User: The target is S-adenosylmethionine decarboxylase: MPYGKELILDIHKCDTTTFNRKSLKKYFVKICKLIDMERAKLCWWDDHGVPEDEKQTFAHTKGTTAVQFILTSNITIHTLDILKNVYINIFSCKEFDEIAAEKFTKEWFKGEVVNSLTINRI
The starting minibinder has 93 residues: GEPSVVTLMVDLMAAMAEVESPADDEDEDEGADGRGGQPLTPAADAYITSLIAQLTARLAAAGPQSRDGRSFSRSLRKTARRLERVRRRQAAN

Co-folded model of the target and the binder:
Amino acid sequence: MPYGKELILDIHKCDTTTFNRKSLKKYFVKICKLIDMERAKLCWWDDHGVPEDEKQTFAHTKGTTAVQFILTSNITIHTLDILKNVYINIFSCKEFDEIAAEKFTKEWFKGEVVNSLTINRI
Amino acid sequence: GEPSVVTLMVDLMAAMAEVESPADDEDEDEGADGRGGQPLTPAADAYITSLIAQLTARLAAAGPQSRDGRSFSRSLRKTARRLERVRRRQAAN
């Protein structure tokens, strides 16, 4: 039996009003309630609190990165404001419904799923 | 046709997200964000209650060891408790 599984989502043409810490924290709370995961620490890497002249300006780096630790592994998000893309990994050794997770995530970010992949982790 | 269990669960979570505040989330009651949910109107309550009732019947029919039962039974029970918290908070106003 595999150790667990990981859902990988690439979503384009998103509503970038959802690309902020308040929306992303609410997303982590709600996705974890949907798939029944226990949340732990939430860590951020973005321009919050960064001096204006040190902020990211390039399409491939301007956005928010977050890691939501969960008891059974982690959820990662990387949003890109200019591209309007979000990249998501949901990894857990606890079973979860990846079809529900994908549908909820797509509806949250209001985008187009262009890549969806589930991988067993051995 | 009837919507799938997956669709019903996703719709339920979306509807709950509209009416929950940080105070209603057991693990995240920080209270500082001003992230007020929409009021739990009688129409929203009826809709959410109907989704919970449909899911309860579907999961009972599928059984606790089915894929749907294993995937959603705990989430559904916890959601029903969260709806009761939202109801109590609103009734206190």
Where do they meet?

Reply: The structures and binding outcomes here are all computed, not measured. The site spans two target helices and nearby loops, with nonpolar L34, I99, A100 and F104 among lysines and acidic residues. The binder meets it with helices 1 and 3 and a long loop.

User: Does E28I compromise recognition of the target?

Reply: Yes, predicted recognition suffers. The binder's loop residue E28 rests against target V29, whereas the isoleucine variant cannot be placed reliably. Glutamate may suit the surrounding lysines better. The start remains the working design.

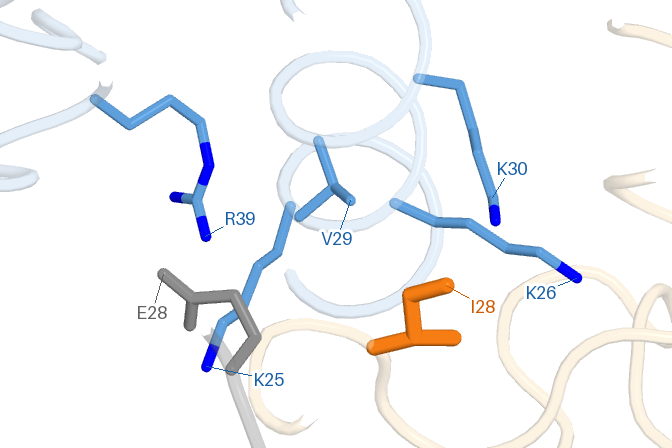
E28I overlaid on the earlier pose, with the old side chain gray, the new one orange, and target K25, K26, V29, K30 and R39 blue. Each close-up shows one of several predicted models, with close polar atoms joined by dashes; only those that persist from model to model count as bonds in the text.

User: Is binding stronger or weaker with V10I?

Reply: Far weaker, by prediction. In binder helix 1, V10 nestles against target A100, K103 and F104. Isoleucine adds just one carbon, yet no dependable pose emerges, suggesting a tight fit. Valine stays.

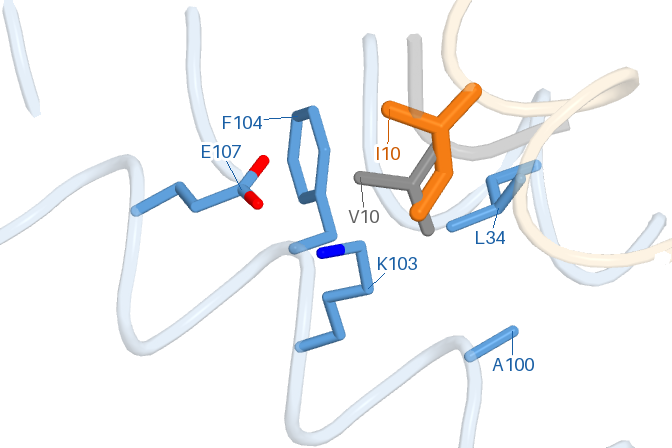
V10I with target L34, A100, K103, F104 and E107.

User: Is the joint effect of R35E, S71L and S75P on affinity positive, negative or null?

Reply: Positive, as modelled. Binder loop position 35 goes from grazing target K22 to forming a salt bridge with it. In helix 3, S71 only brushes target D97, while leucine lies against E95, F96 and D97. Proline at 75 trades serine's hydrogen bonds to the target's K33 and L34 backbone for contact with D36. Binder R67 also gains salt bridges to target E95 and D97, though it nears the like-charged K5. Charge pairing and added burial plausibly help, but no single change can be credited. All three enter the working design.

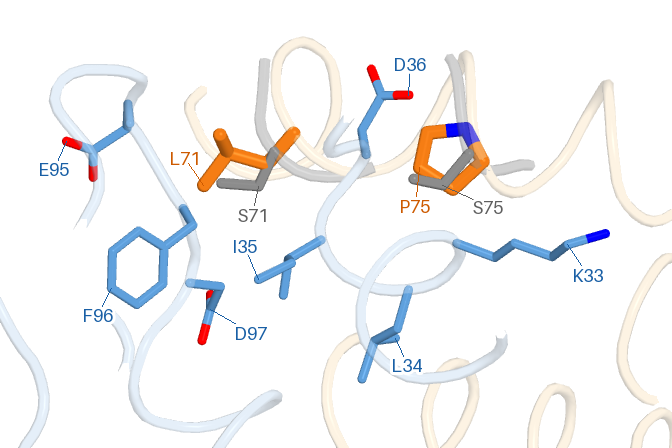
S75P and S71L with target K33 to D36 and E95 to D97.

User: Does T7D compromise recognition?

Reply: No, predicted recognition improves. T7 in binder helix 1 leans on target K103, and aspartate turns that contact into a salt bridge. This apparently outweighs a lost bridge between binder D25 and target K30. T7D is kept.

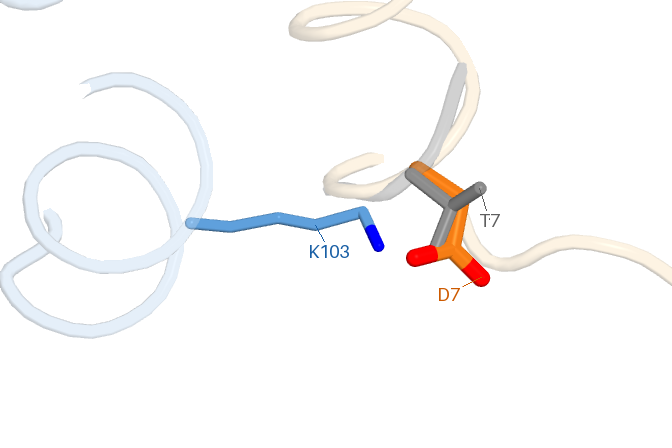
T7D with target K103.

User: Stronger or weaker with M9Y, G31Q and P75H together?

Reply: Predicted binding is much weaker. Beforehand, binder M9 touches target L34, binder P75 touches target D36, and loop residue G31 has no stable partner. Afterwards the placement is too uncertain to say which change is responsible. None is kept.

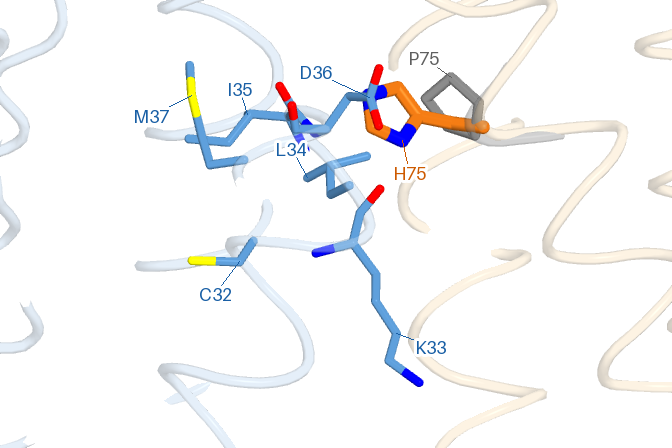
P75H overlaid on the earlier pose, with target C32 to M37.

User: Is the effect of M9F alone positive, negative or null?

Reply: Strongly negative for computed affinity. Phenylalanine meets target L34 as methionine does, and binder D27 and K78 even gain salt bridges to target R39 and D36, so the contacts don't explain the drop. Perhaps a flexible chain fits better than a rigid ring. M9 stays.

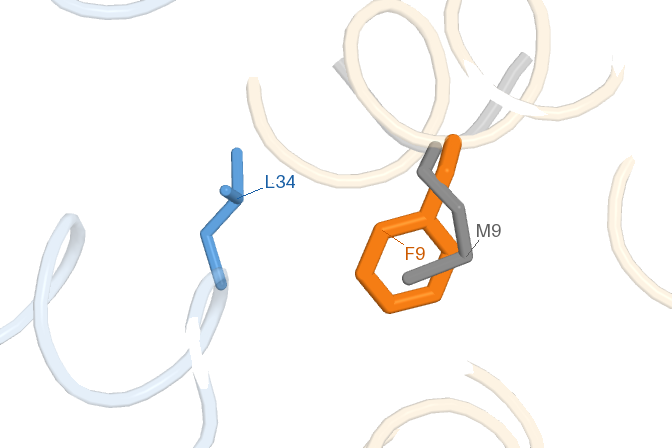
M9F with target L34.

User: Do A14L, D25L and A32E together compromise recognition?

Reply: No, predicted recognition is about the same. In binder helix 1, A14 hardly reaches target F104, while leucine contacts F104 and E107. Binder A17 gains contact with target W108, and binder D11 no longer sits near the like-charged target E107. In the loop, however, D25L gives up a salt bridge to target K33, and A32E loses a faint touch on target K25. Gains and losses may cancel. The working design is unchanged.

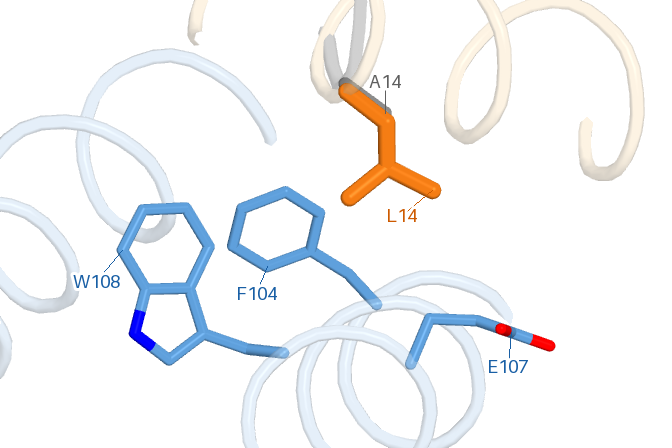
A14L with target F104, E107 and W108.

User: Stronger or weaker with A32E by itself?

Reply: Neither; modelled binding is about equal. Alanine skims target K25, and this time glutamate forms a salt bridge with it. An ion pair on an exposed loop may be worth little. A32 stays.

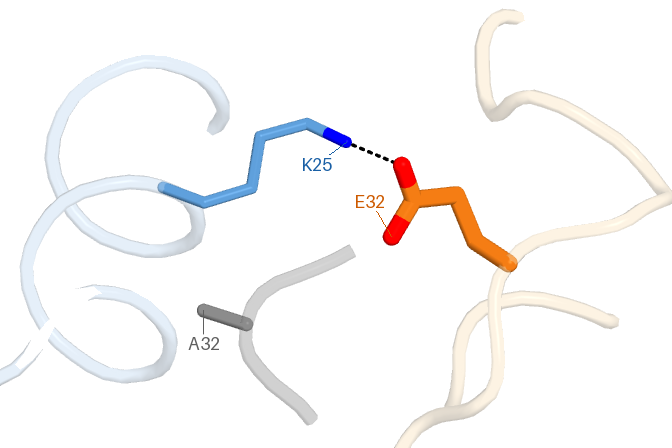
A32E with target K25, the old binder overlaid on the new pose.

User: Is the effect of D25H positive, negative or null?

Reply: Negative for predicted affinity. Histidine settles against target V29 in place of aspartate's salt bridge to target K33. A negative charge seems to suit this loop position better, so D25 stays.

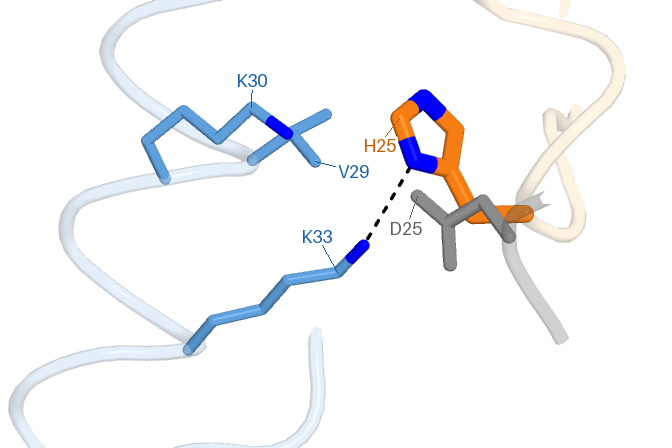
D25H with target V29, K30 and K33.

User: Does A14F compromise recognition?

Reply: No, recognition is predicted to improve. Where alanine scarcely meets target F104, phenylalanine lies against F104, E107 and W108, probably filling space beside the two aromatic residues. Binder K78 also gains a salt bridge to target D36, while binder V10 loses contact with target A100. A14F joins the working design.

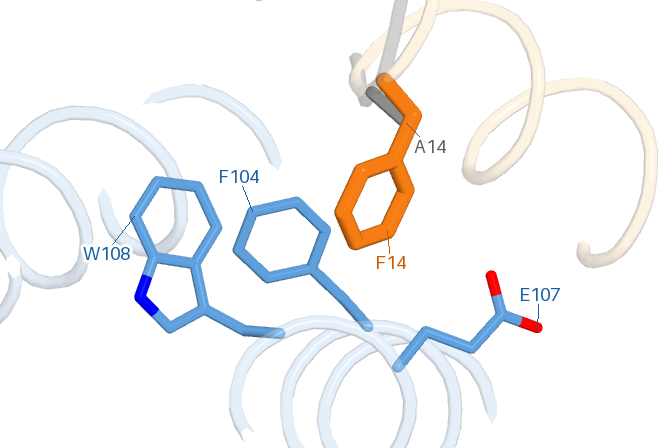
A14F with target F104, E107 and W108.

User: Which word fits binding with R67N, stronger or weaker?

Reply: Neither; it is computed to be about equal. R67 in binder helix 3 bridges to target E95, D97 and E98, while asparagine only grazes E95 and D97. Removing the repulsion from target K5 may offset that loss. R67 stays.

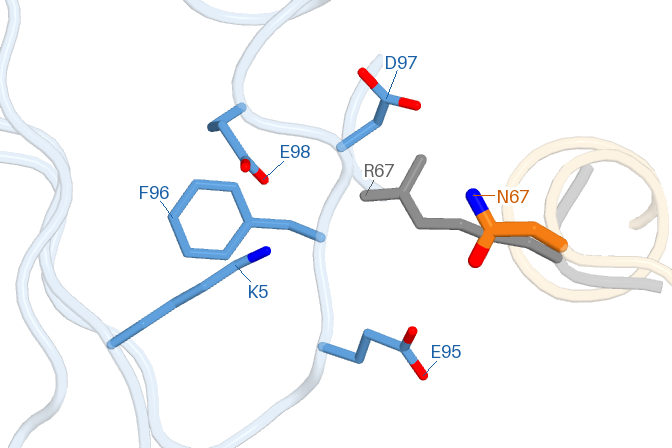
R67N with target K5 and E95 to E98.

User: Is the effect of F14H positive, negative or null?

Reply: Essentially null for predicted affinity. Histidine keeps the contacts with target F104, E107 and W108 and adds a hydrogen bond to E107, while binder V10 regains target A100. Either flat ring seems able to cover this patch. The working design keeps F14.

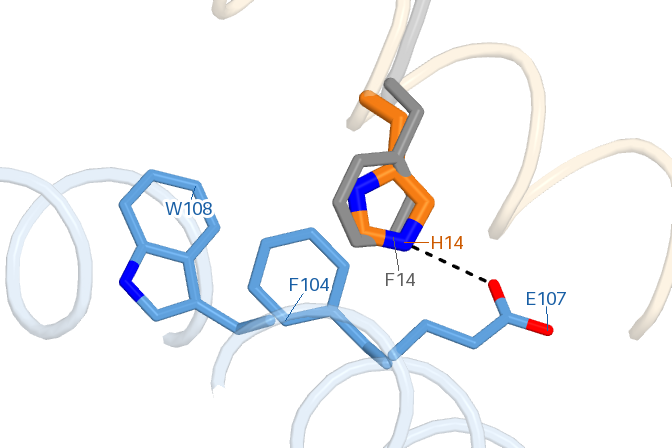
F14H with target F104, E107 and W108.

User: Do E35M, R67M and R74E together compromise recognition?

Reply: Yes, modelled recognition is poorer. Binder E35, by now paired with target K26, and binder R67 both lose their salt bridges, and neither methionine finds a lasting partner. In helix 3, R74E ends a repulsion from target K94 but replaces a salt bridge to target D36 with contact between two acids. Since R67N is tolerated, the other two changes may matter more, though neither is isolated. All three are dropped.

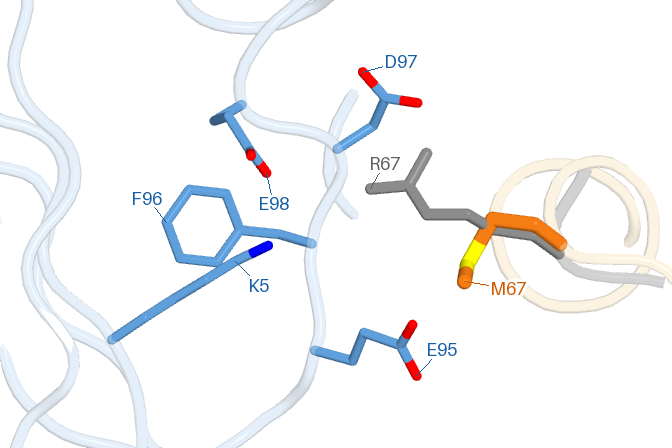
R67M with target K5 and E95 to E98.

User: Stronger or weaker with D27E?

Reply: Neither; expected binding is about equal. The binder's loop residue D27 only brushes target R39, and glutamate keeps the charge without any consistent contact, so little seems at stake. D27 stays.

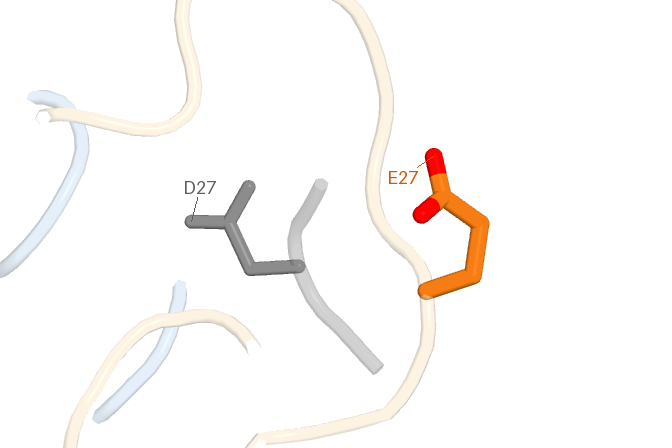
D27E, the old binder overlaid on the new pose, with no target residue near enough to draw.

User: Is the combined effect of V6F, D25Q and R67H positive, negative or null?

Reply: Sharply negative for predicted affinity. In the working design, V6 of helix 1 sits against target I99 and A100, D25 pairs with target K33, and R67 with the target's acidic stretch. The variant has no trustworthy pose. Crowding at position 6 and lost charge pairs could both contribute, but cannot be separated. None is kept.

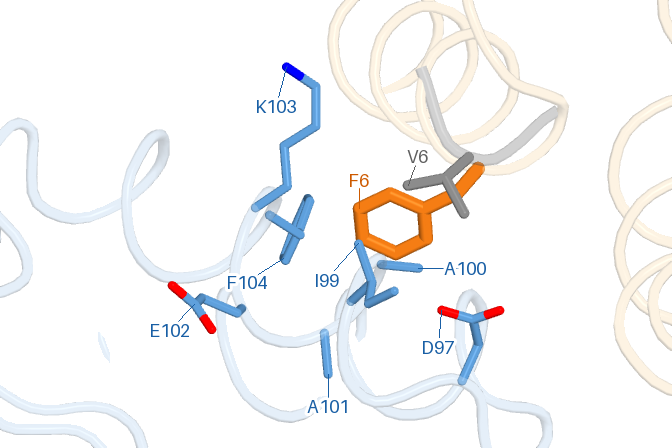
V6F overlaid on the earlier pose, with target D97 and I99 to F104.

User: Does G31N compromise recognition?

Reply: No, predicted recognition is essentially unaffected. Neither residue holds a contact with the target from this loop position, which probably explains the tolerance. G31 stays.

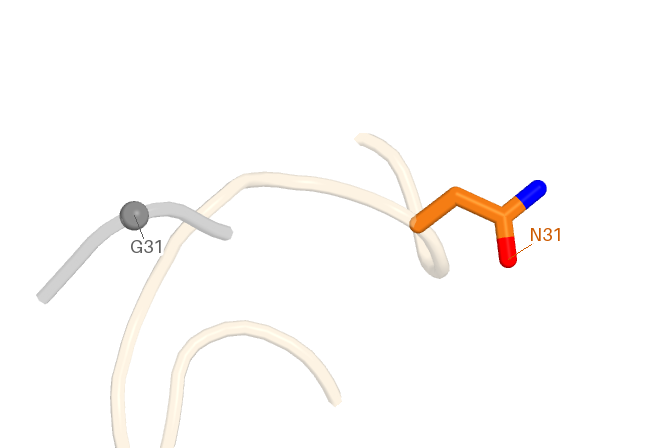
G31N, the old binder overlaid on the new pose, with no target residue near enough to draw.

User: Stronger or weaker with V10E?

Reply: Far weaker, as modelled. Valine lies against target K103 and F104, and with glutamate no reliable complex is predicted. Despite the nearby lysine, burying a charge here is probably costly, and V10I suggests that extra size is itself a problem. V10 stays.

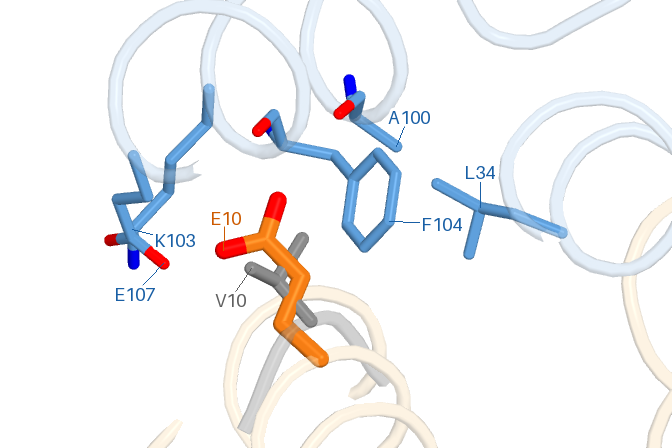
V10E with target L34, A100, K103, F104 and E107.

User: Which design comes out best overall?

Reply: The one carrying T7D, A14F, R35E, S71L and S75P. Its predicted binding is far better than the start's, and its interface is modelled with confidence.

Its sequence is: GEPSVVDLMVDLMFAMAEVESPADDEDEDEGADGEGGQPLTPAADAYITSLIAQLTARLAAAGPQSRDGRLFSRPLRKTARRLERVRRRQAAN

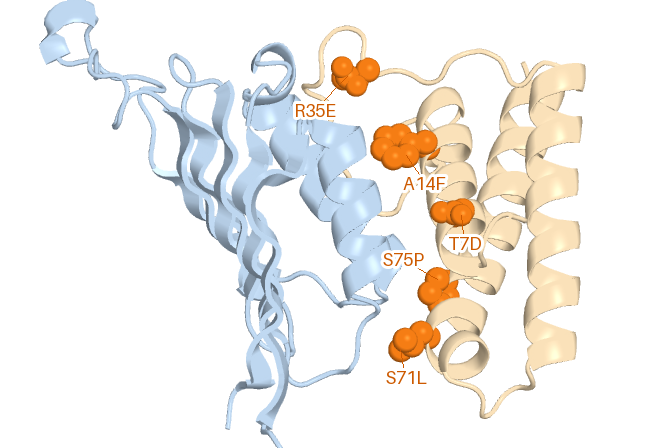
The whole final complex, with the target pale blue, the binder pale orange and side chains that differ from the start as orange spheres.

User: What does this target want from a binder?

Reply: The predictions favor a closely fitted nonpolar face on helix 1, with binder V6, M9, V10 and M13 against target L34, I99, A100 and F104. Beside it, they favor an acid at 7 for target K103 and a ring at 14, phenylalanine or histidine, for target F104 and W108.

In the binder's loop, acidic E20, D25 and E35 pair with target K30, K33 and K26, with the most direct support for D25. In helix 3, L71 and F72 cover the area around target D97, while P75, R74 and K78 meet target D36. E35, L71 and P75 are favored only as a group.

The predictions argue against a larger or charged residue at binder position 10, an aromatic ring at 9, and stripping several charge pairs at once. Bulk at 6 or 75 is suspect, but appears only in combinations. Single changes at 27, 31, 32 and 67 make little difference, even where they add or remove salt bridges.